How does a small helical protein grip a surface that is part grease and part charge? This site on a Gordonia phosphoglycerate mutase mixes aromatic and aliphatic side chains with acids, bases and exposed backbone. A binder has to cover the oily parts without depriving polar groups of their hydrogen-bond partners.

The target sequence is: MQIITAGRAGPNRSVRFGGDAPLDERGRRDIEALAASVAGPVTRCGPEAATRETARLLGGRPDVDDALRTLDVGSWAGSTPEEIDPRDLATFFTDPAARPHGGESVEVFVRRVHAWRDHHDTAMASIVVAMPVAQALLCDDPARYFGIEVRPAAAYLWSRP

The starting design, a minibinder of 73 residues, is: MREKKEEILKKLREIIERKRGLSSPEAQKDLDFVDALANQFSDADPEALVSILVSVVSKLLGEEVEEVKKEVK

Computed backbone of the complex, before any changes:
């Protein structure tokens, strides 16, 4: 399976959890440049605005799959890290089972994404997803989730062990 | 700016180790947290990310933001 991350979305001057901003100008250029190196048609994408626009720019008409939606950060949606209790923030980033925001824990999120992967034919598939979904697809264990490094507008390969 | 971000991250880690104790469990938790936060926002503008990292680390350590800013520059 080829996993393509959405291009850069919205202004990055303000660091915020969540959001549904469209691709910015750099994001569109990066995806157009990536298109020359992407193999095969995109068959599915996540529902986020930047994710859908990325898939469209890659020349596909993929099925939008809600099961590929990004991490639900609950009450933290729209907040900066500075606006969040630093102890709650530290707990989220160090304990995969914690959900101080009231949304999905990393553990539940990774399991939801892995359940999607287990029920789909991933051979020959190309998908476009938000960066958190790519991290979940590429990690074997929720405890390793935050150590998975991905970039926007990039392609990764995943093969079933 | 990426190189400056990495230099500031190194200095923040040094501050954490000094305040919590070298190789302490408390220091390791805070180091893991800082690394995870920086990774999750790695595509943000470097200046915005540094500002947030300095602010969040200062609050965790009970330090003044301006003193931490001076030390990482």
């Amino acid at each position: 399976m080829q996993i393509i991350t959405a291009g850069r979305a919205g202004p990055n001057r303000s660091v915020r959890f969540g959001g549904d901003a469209p691709l910015d100008e750099r994001g569109r250029r990066d995806i157009e440049a990536l298109a020359a190196s992407v193999a095969g048609p995109v068959t599915r994408c996540g529902p986020e605005a930047a994710t859908r626009e990325t898939a469209r720019l890659l020349g596909g008409r993929p099925d939008v799959d809600d099961a590929l939606r990004t991490l639900d950060v609950g009450s933290w949606a729209g907040s900066t890290p500075e606006e969040i209790d630093p102890r709650d923030l530290a707990t989220f980033f160090t304990d995969p089972a914690a959900r101080p925001h009231g949304g999905e824990s990393v553990e539940v999120f990774v399991r939801r994404v892995h359940a999607w992967r287990d029920h789909h034919d991933t051979a020959m598939a190309s998908i476009v997803v938000a960066m958190p979904v790519a991290q979940a697809l590429l990690c074997d264990d929720p405890a390793r989730y935050f150590g998975i490094e991905v970039r926007p507008a990039a392609a990764y390969l995943w093969s079933r062990p | 700016m990426r190189e400056k971000k990495e230099e500031i991250l190194k200095k923040l880690r040094e501050i954490i180790e000094r305040k919590r104790g070298l190789s302490s469990p408390e220091a390791q938790k805070d180091l893991d947290f800082v690394d995870a936060l920086a990774n999750q926002f790695s595509d943000a503008d470097p200046e915005a990310l540094v500002s947030i990292l300095v602010s969040v680390v200062s609050k965790l350590l009970g330090e003044e933001v301006e003193e931490v800013k001076k030390e990482v520059k």

Every structure and every change in binding here comes from computation, not experiment. Each design makes substitutions in the template, the best binder so far, and is compared with it.

What happens when F33W and F41L are made together? Both sit in the binder's second helix, where F33 rests on target L89, A90 and F93, and F41 covers target V15, R16, F17 and P81.

Prediction: The pair is harmless but brings no gain, so the template stays. W33 additionally reaches target P86, L41 keeps only V15, and binder Q40 loses its hydrogen bond to target Q135. Gains and losses may cancel.

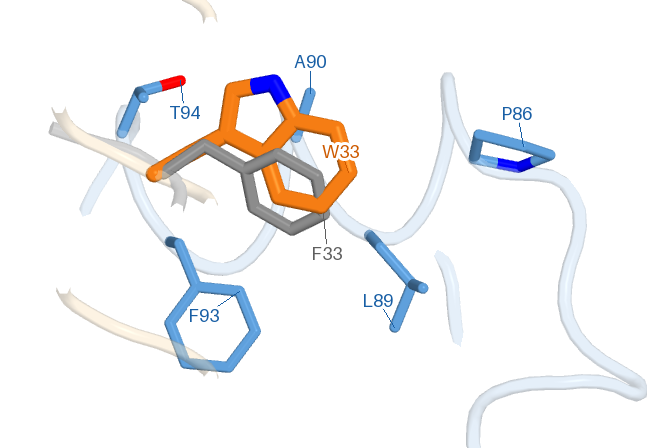
F33W beside target P86, L89, A90 and F93, with the old side chain gray, the new one orange and target residues blue. The close-ups each come from a single predicted structure, whose polar contacts are dashed; some don't hold up in repeat predictions, and the text doesn't count them.

How does Q40V fare? Binder Q40, in the second helix, lies against target F93 and F146 and hydrogen-bonds to Q135.

Prediction: By the model, this design is less likely to bind. Valine still meets both rings but cannot make the hydrogen bond, which suggests that glutamine's polar tip matters.

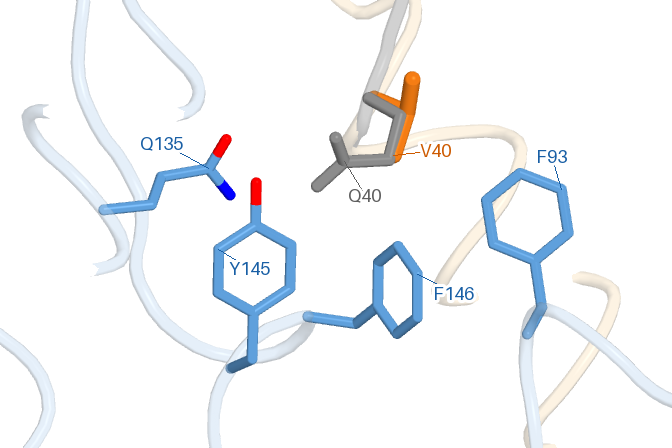
Q40V with target F93, Q135 and F146.

What about L37V with D43L? Binder L37, in the second helix, touches target P81 and F93, while D43, in the following loop, touches target P152.

Prediction: The combination is very harmful. V37 no longer reaches P81, L43 adds target M131, and the binder shifts, breaking the hydrogen bond from its S55 to target E82. Either the shorter side chain or the lost charge could be responsible.

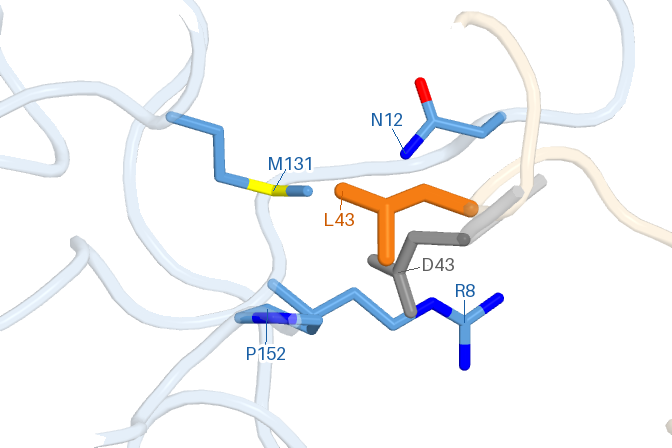
D43L with target R8, M131 and P152.

Does F33M alter the fit? It replaces the binder ring lying on target L89, A90 and F93 with a flexible chain.

Prediction: The substitution is harmless, though no improvement, and is not kept. Methionine meets the same residues, probably because it is long and pliable enough to follow the surface that the ring covers.

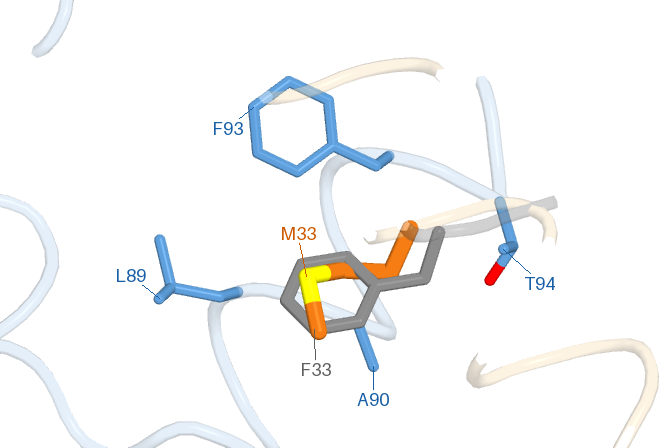
F33M with target L89, A90 and F93.

What follows from D43I and I52Y together? Binder D43 touches target P152, and I52, in the third helix, nestles against target V15, P81 and E82.

Prediction: This design is much less likely to bind. I43 trades P152 for target M131, while Y52 keeps isoleucine's partners. Tyrosine may be too bulky, or the loop may need its aspartate; the pair cannot tell us which.

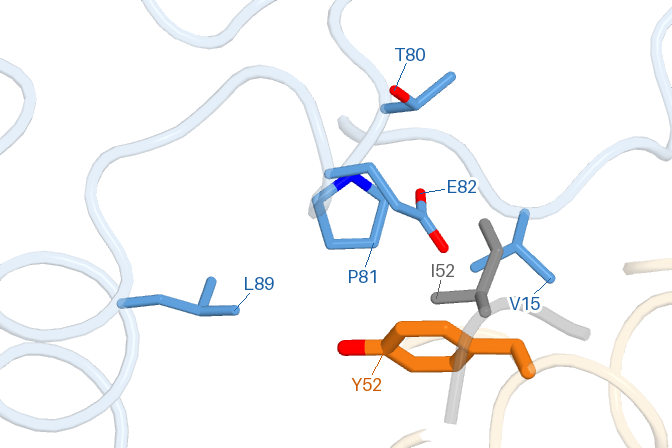
I52Y with target V15, P81 and E82.

How does F33L compare with the template, whose phenylalanine covers target L89, A90 and F93?

Prediction: Leucine is harmful. It touches the same residues, but binder A36 loses contact with target F146. Since methionine is tolerated, a shorter, branched chain may simply fit this patch less well.

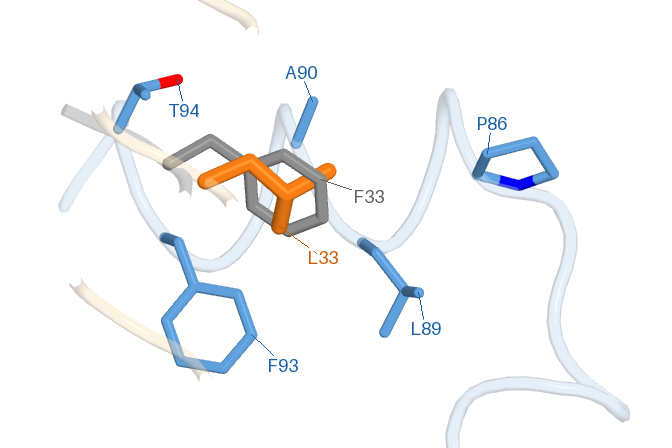
F33L with target L89, A90 and F93.

What does A44S do? This alanine, in the binder's loop, only grazes target N12 and V15.

Prediction: The substitution is helpful, and this design becomes the template. Serine just brushes V15, and farther away binder L60 gains contact with target R87. The contacts offer no clear explanation, though a small polar residue may suit the loop's shape.

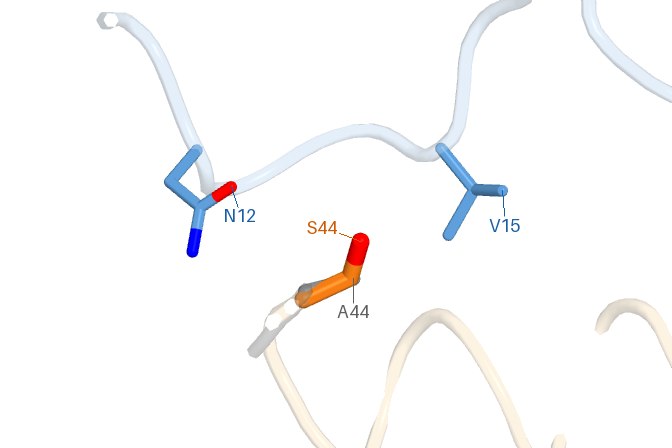
A44S with target N12 and V15.

What is the effect of F33Y with L60Q? Binder F33 sits on target L89, A90 and F93, and L60, in the third helix, leans on target P86 and R87.

Prediction: Together they are very harmful. Y33 keeps the ring's partners, but Q60 finds no lasting contact, and binder V56 parts from target P81. Losing leucine's nonpolar surface is a plausible cause, although tyrosine's hydroxyl could also be costly.

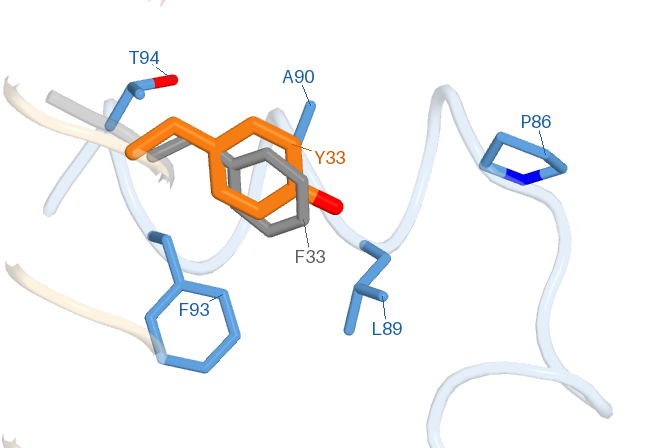
F33Y with target P86, L89, A90 and F93.

How does the site respond to I52R? The binder's isoleucine touches target V15, P81 and the acidic E82.

Prediction: The model makes binding much less likely. Arginine retains those neighbors and even forms a salt bridge with E82. Placing a long, charged group against valine and proline probably costs more than the ion pair returns.

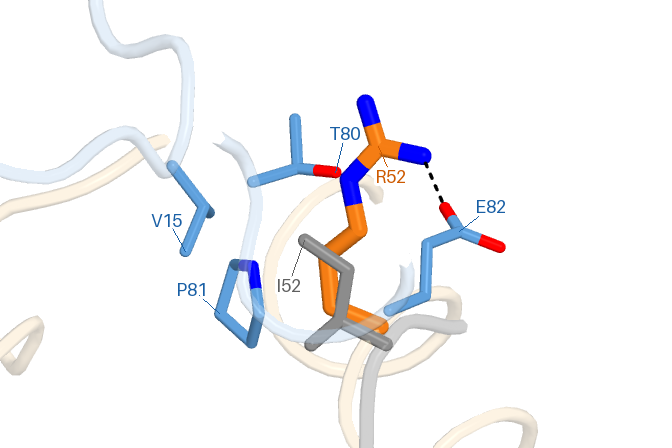
I52R with target V15, P81 and E82.

What comes of F41G with S55N? In this template F41 covers target V15, R16 and F17, while S55, in the third helix, hydrogen-bonds to target E82.

Prediction: The pair proves very harmful. G41 makes no lasting contact, and N55 touches E82 without the hydrogen bond. Glycine also tends to destabilize helices, so there are several possible causes that cannot be separated.

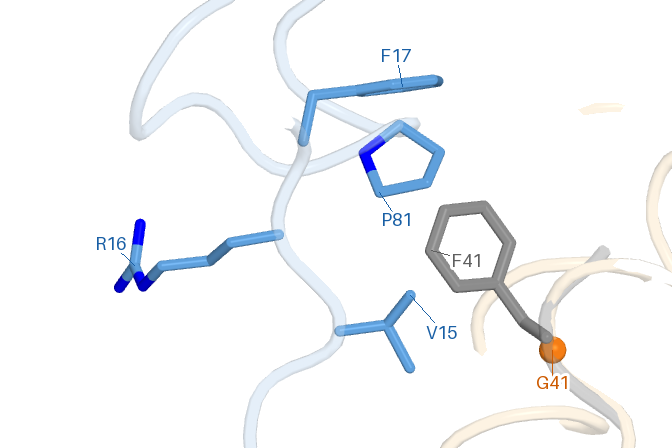
F41G with target V15, R16 and F17.

Does N39Q make a difference? Binder N39, in the second helix, hydrogen-bonds to the target backbone at F146 and I148.

Prediction: It is harmless, and the template stands. The longer amide gives up those bonds and settles against target E149, while binder L37 picks up target P81. The new contacts may compensate, so the backbone bonds appear dispensable in this design.

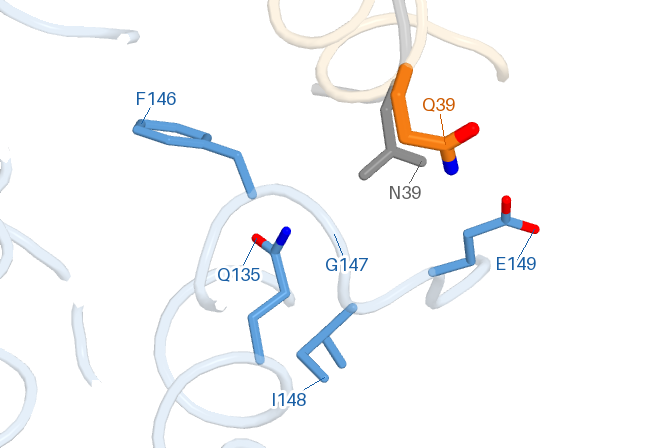
N39Q with target F146, I148 and E149.

What happens with L37M and S42Q? In this template L37 touches only target F93, and S42, in the binder's loop, has no regular partner.

Prediction: This design is more likely to bind and becomes the template, retaining A44S. M37 spans target P81 and F93, Q42 hydrogen-bonds to target E149, and binder D43 now meets target R151. Binder K59 loses a hydrogen bond to the backbone of target E82. Extra reach plausibly helps at both positions, but neither substitution can be credited alone.

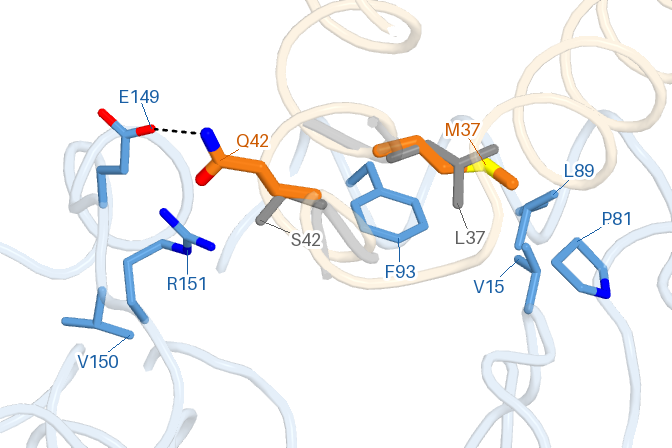
L37M and S42Q with target P81, F93 and E149.

How is N39H received? The binder's asparagine still bonds to the backbone of target F146 and I148.

Prediction: Histidine is harmful. It touches target Q135 and E149 and bonds to the backbone of V150, but binder Q40 and Q42 lose their hydrogen bonds to Q135 and E149, respectively. Unlike the flexible glutamine, a rigid ring may displace its polar neighbors.

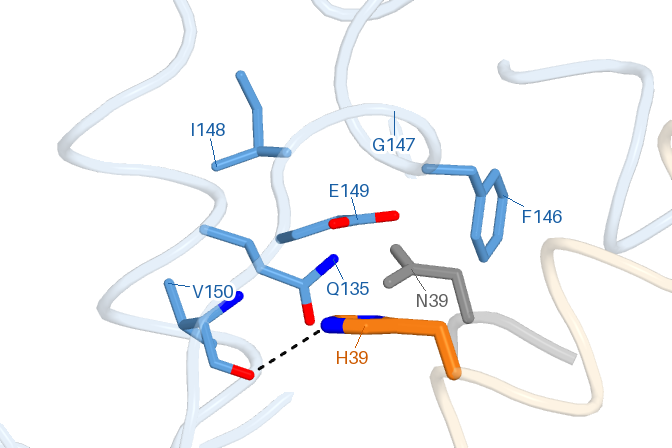
N39H with target Q135, E149 and V150.

What does F33W do by itself in the current template, where F33 again lies on target L89, A90 and F93?

Prediction: Binding becomes much less likely. Tryptophan keeps only A90, and binder Q42 loses target E149. The large ring seems unable to seat itself here. Its earlier tolerance may depend on the accompanying F41L or on the different template.

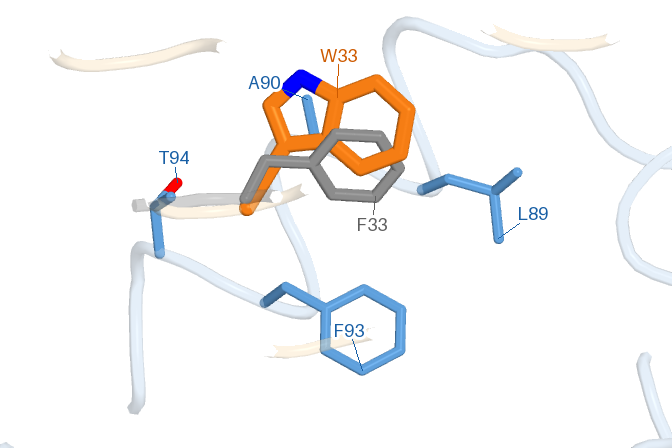
F33W with target L89, A90 and F93.

And F33I, which puts a branched aliphatic group in place of the ring on target L89, A90 and F93?

Prediction: This substitution is harmful. Isoleucine exchanges L89 for target T94, binder Q40 leaves F93, and Q42 turns from target E149 toward M131 and V150. As with leucine, a short, branched shape seems a poor match.

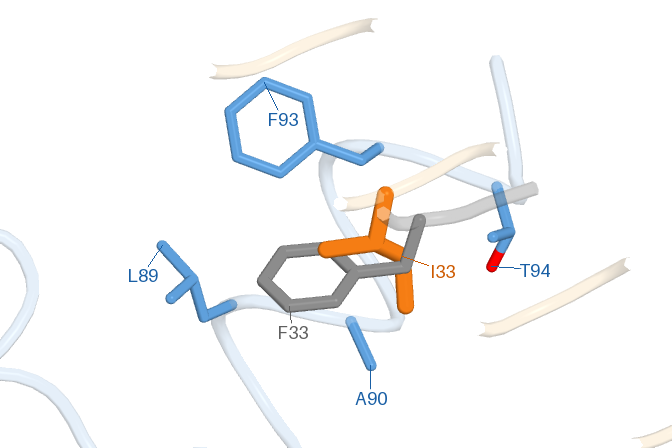
F33I with target L89, A90, F93 and T94.

What does the charge reversal D32R bring? This aspartate, in the binder's second helix, hardly reaches target T94.

Prediction: The change is harmless and is not carried forward. Arginine lies against T94 but forms no salt bridge, suggesting that charge matters little at this edge of the interface.

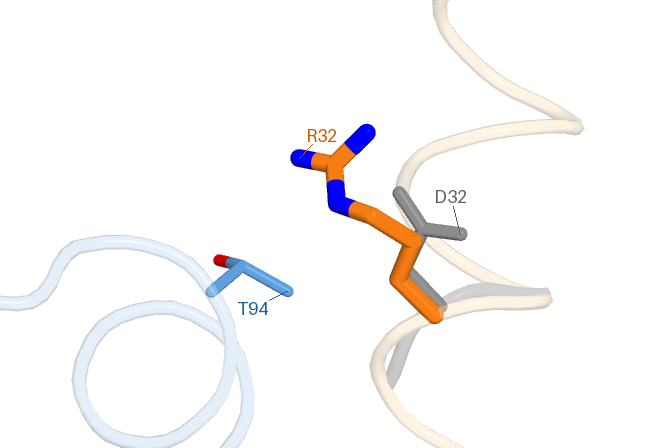
D32R with target T94.

How do Q40Y and L60Q fare together? Binder Q40 contacts target F93 and F146 and bonds to Q135, while L60 rests on target P86, R87 and A90.

Prediction: By the model, the design is less likely to bind. Y40 adds target F17 but forfeits the Q135 bond, Q60 swaps nonpolar contact for a hydrogen bond to the P86 backbone, and binder Q42 loses target E149. The result fits the earlier losses involving these positions, without isolating either.

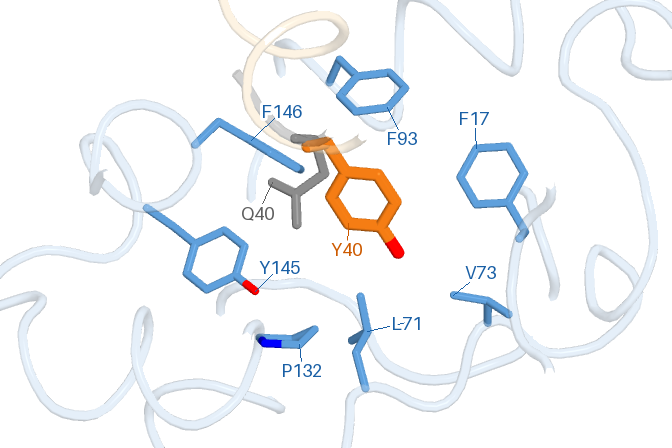
Q40Y with target F17, F93 and F146.

The best design overall carries L37M, S42Q and A44S, and it is predicted to be far more likely to bind than the start, with a confidently modelled interface.

Its sequence is: MREKKEEILKKLREIIERKRGLSSPEAQKDLDFVDAMANQFQDSDPEALVSILVSVVSKLLGEEVEEVKKEVK

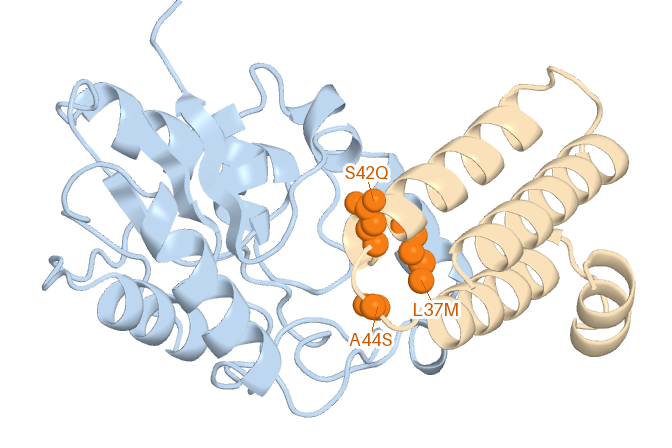
The final complex, with the target pale blue, the binder pale orange and the side chains that differ from the start as orange spheres.

What, then, does this target want? The predictions favor a nonpolar center built on the binder's second helix. Position 33 suits phenylalanine, or methionine, over target L89, A90 and F93. Methionine at 37 spans target P81 and F93, and phenylalanine at 41 covers target V15 through F17. From the third helix, I52 lies against target V15 and P81, while V56 and L60 cover the area around target P86.

Around that center, the predictions favor polar side chains with the right reach: glutamine at 40 for target Q135, asparagine or glutamine at 39, and a small serine at 44. The best design also pairs binder Q42 with target E149, D43 with R151 and S55 with E82, though none of these is tested alone.

The predictions argue against leucine, isoleucine or a lone tryptophan substitution at 33, histidine at 39, valine at 40 and arginine at 52. Nonpolar residues at 43, glycine at 41 and glutamine at 60 also warrant caution, though they fare poorly only in pairs. A new contact, even a salt bridge, need not improve predicted binding if the side chain suits its surroundings badly.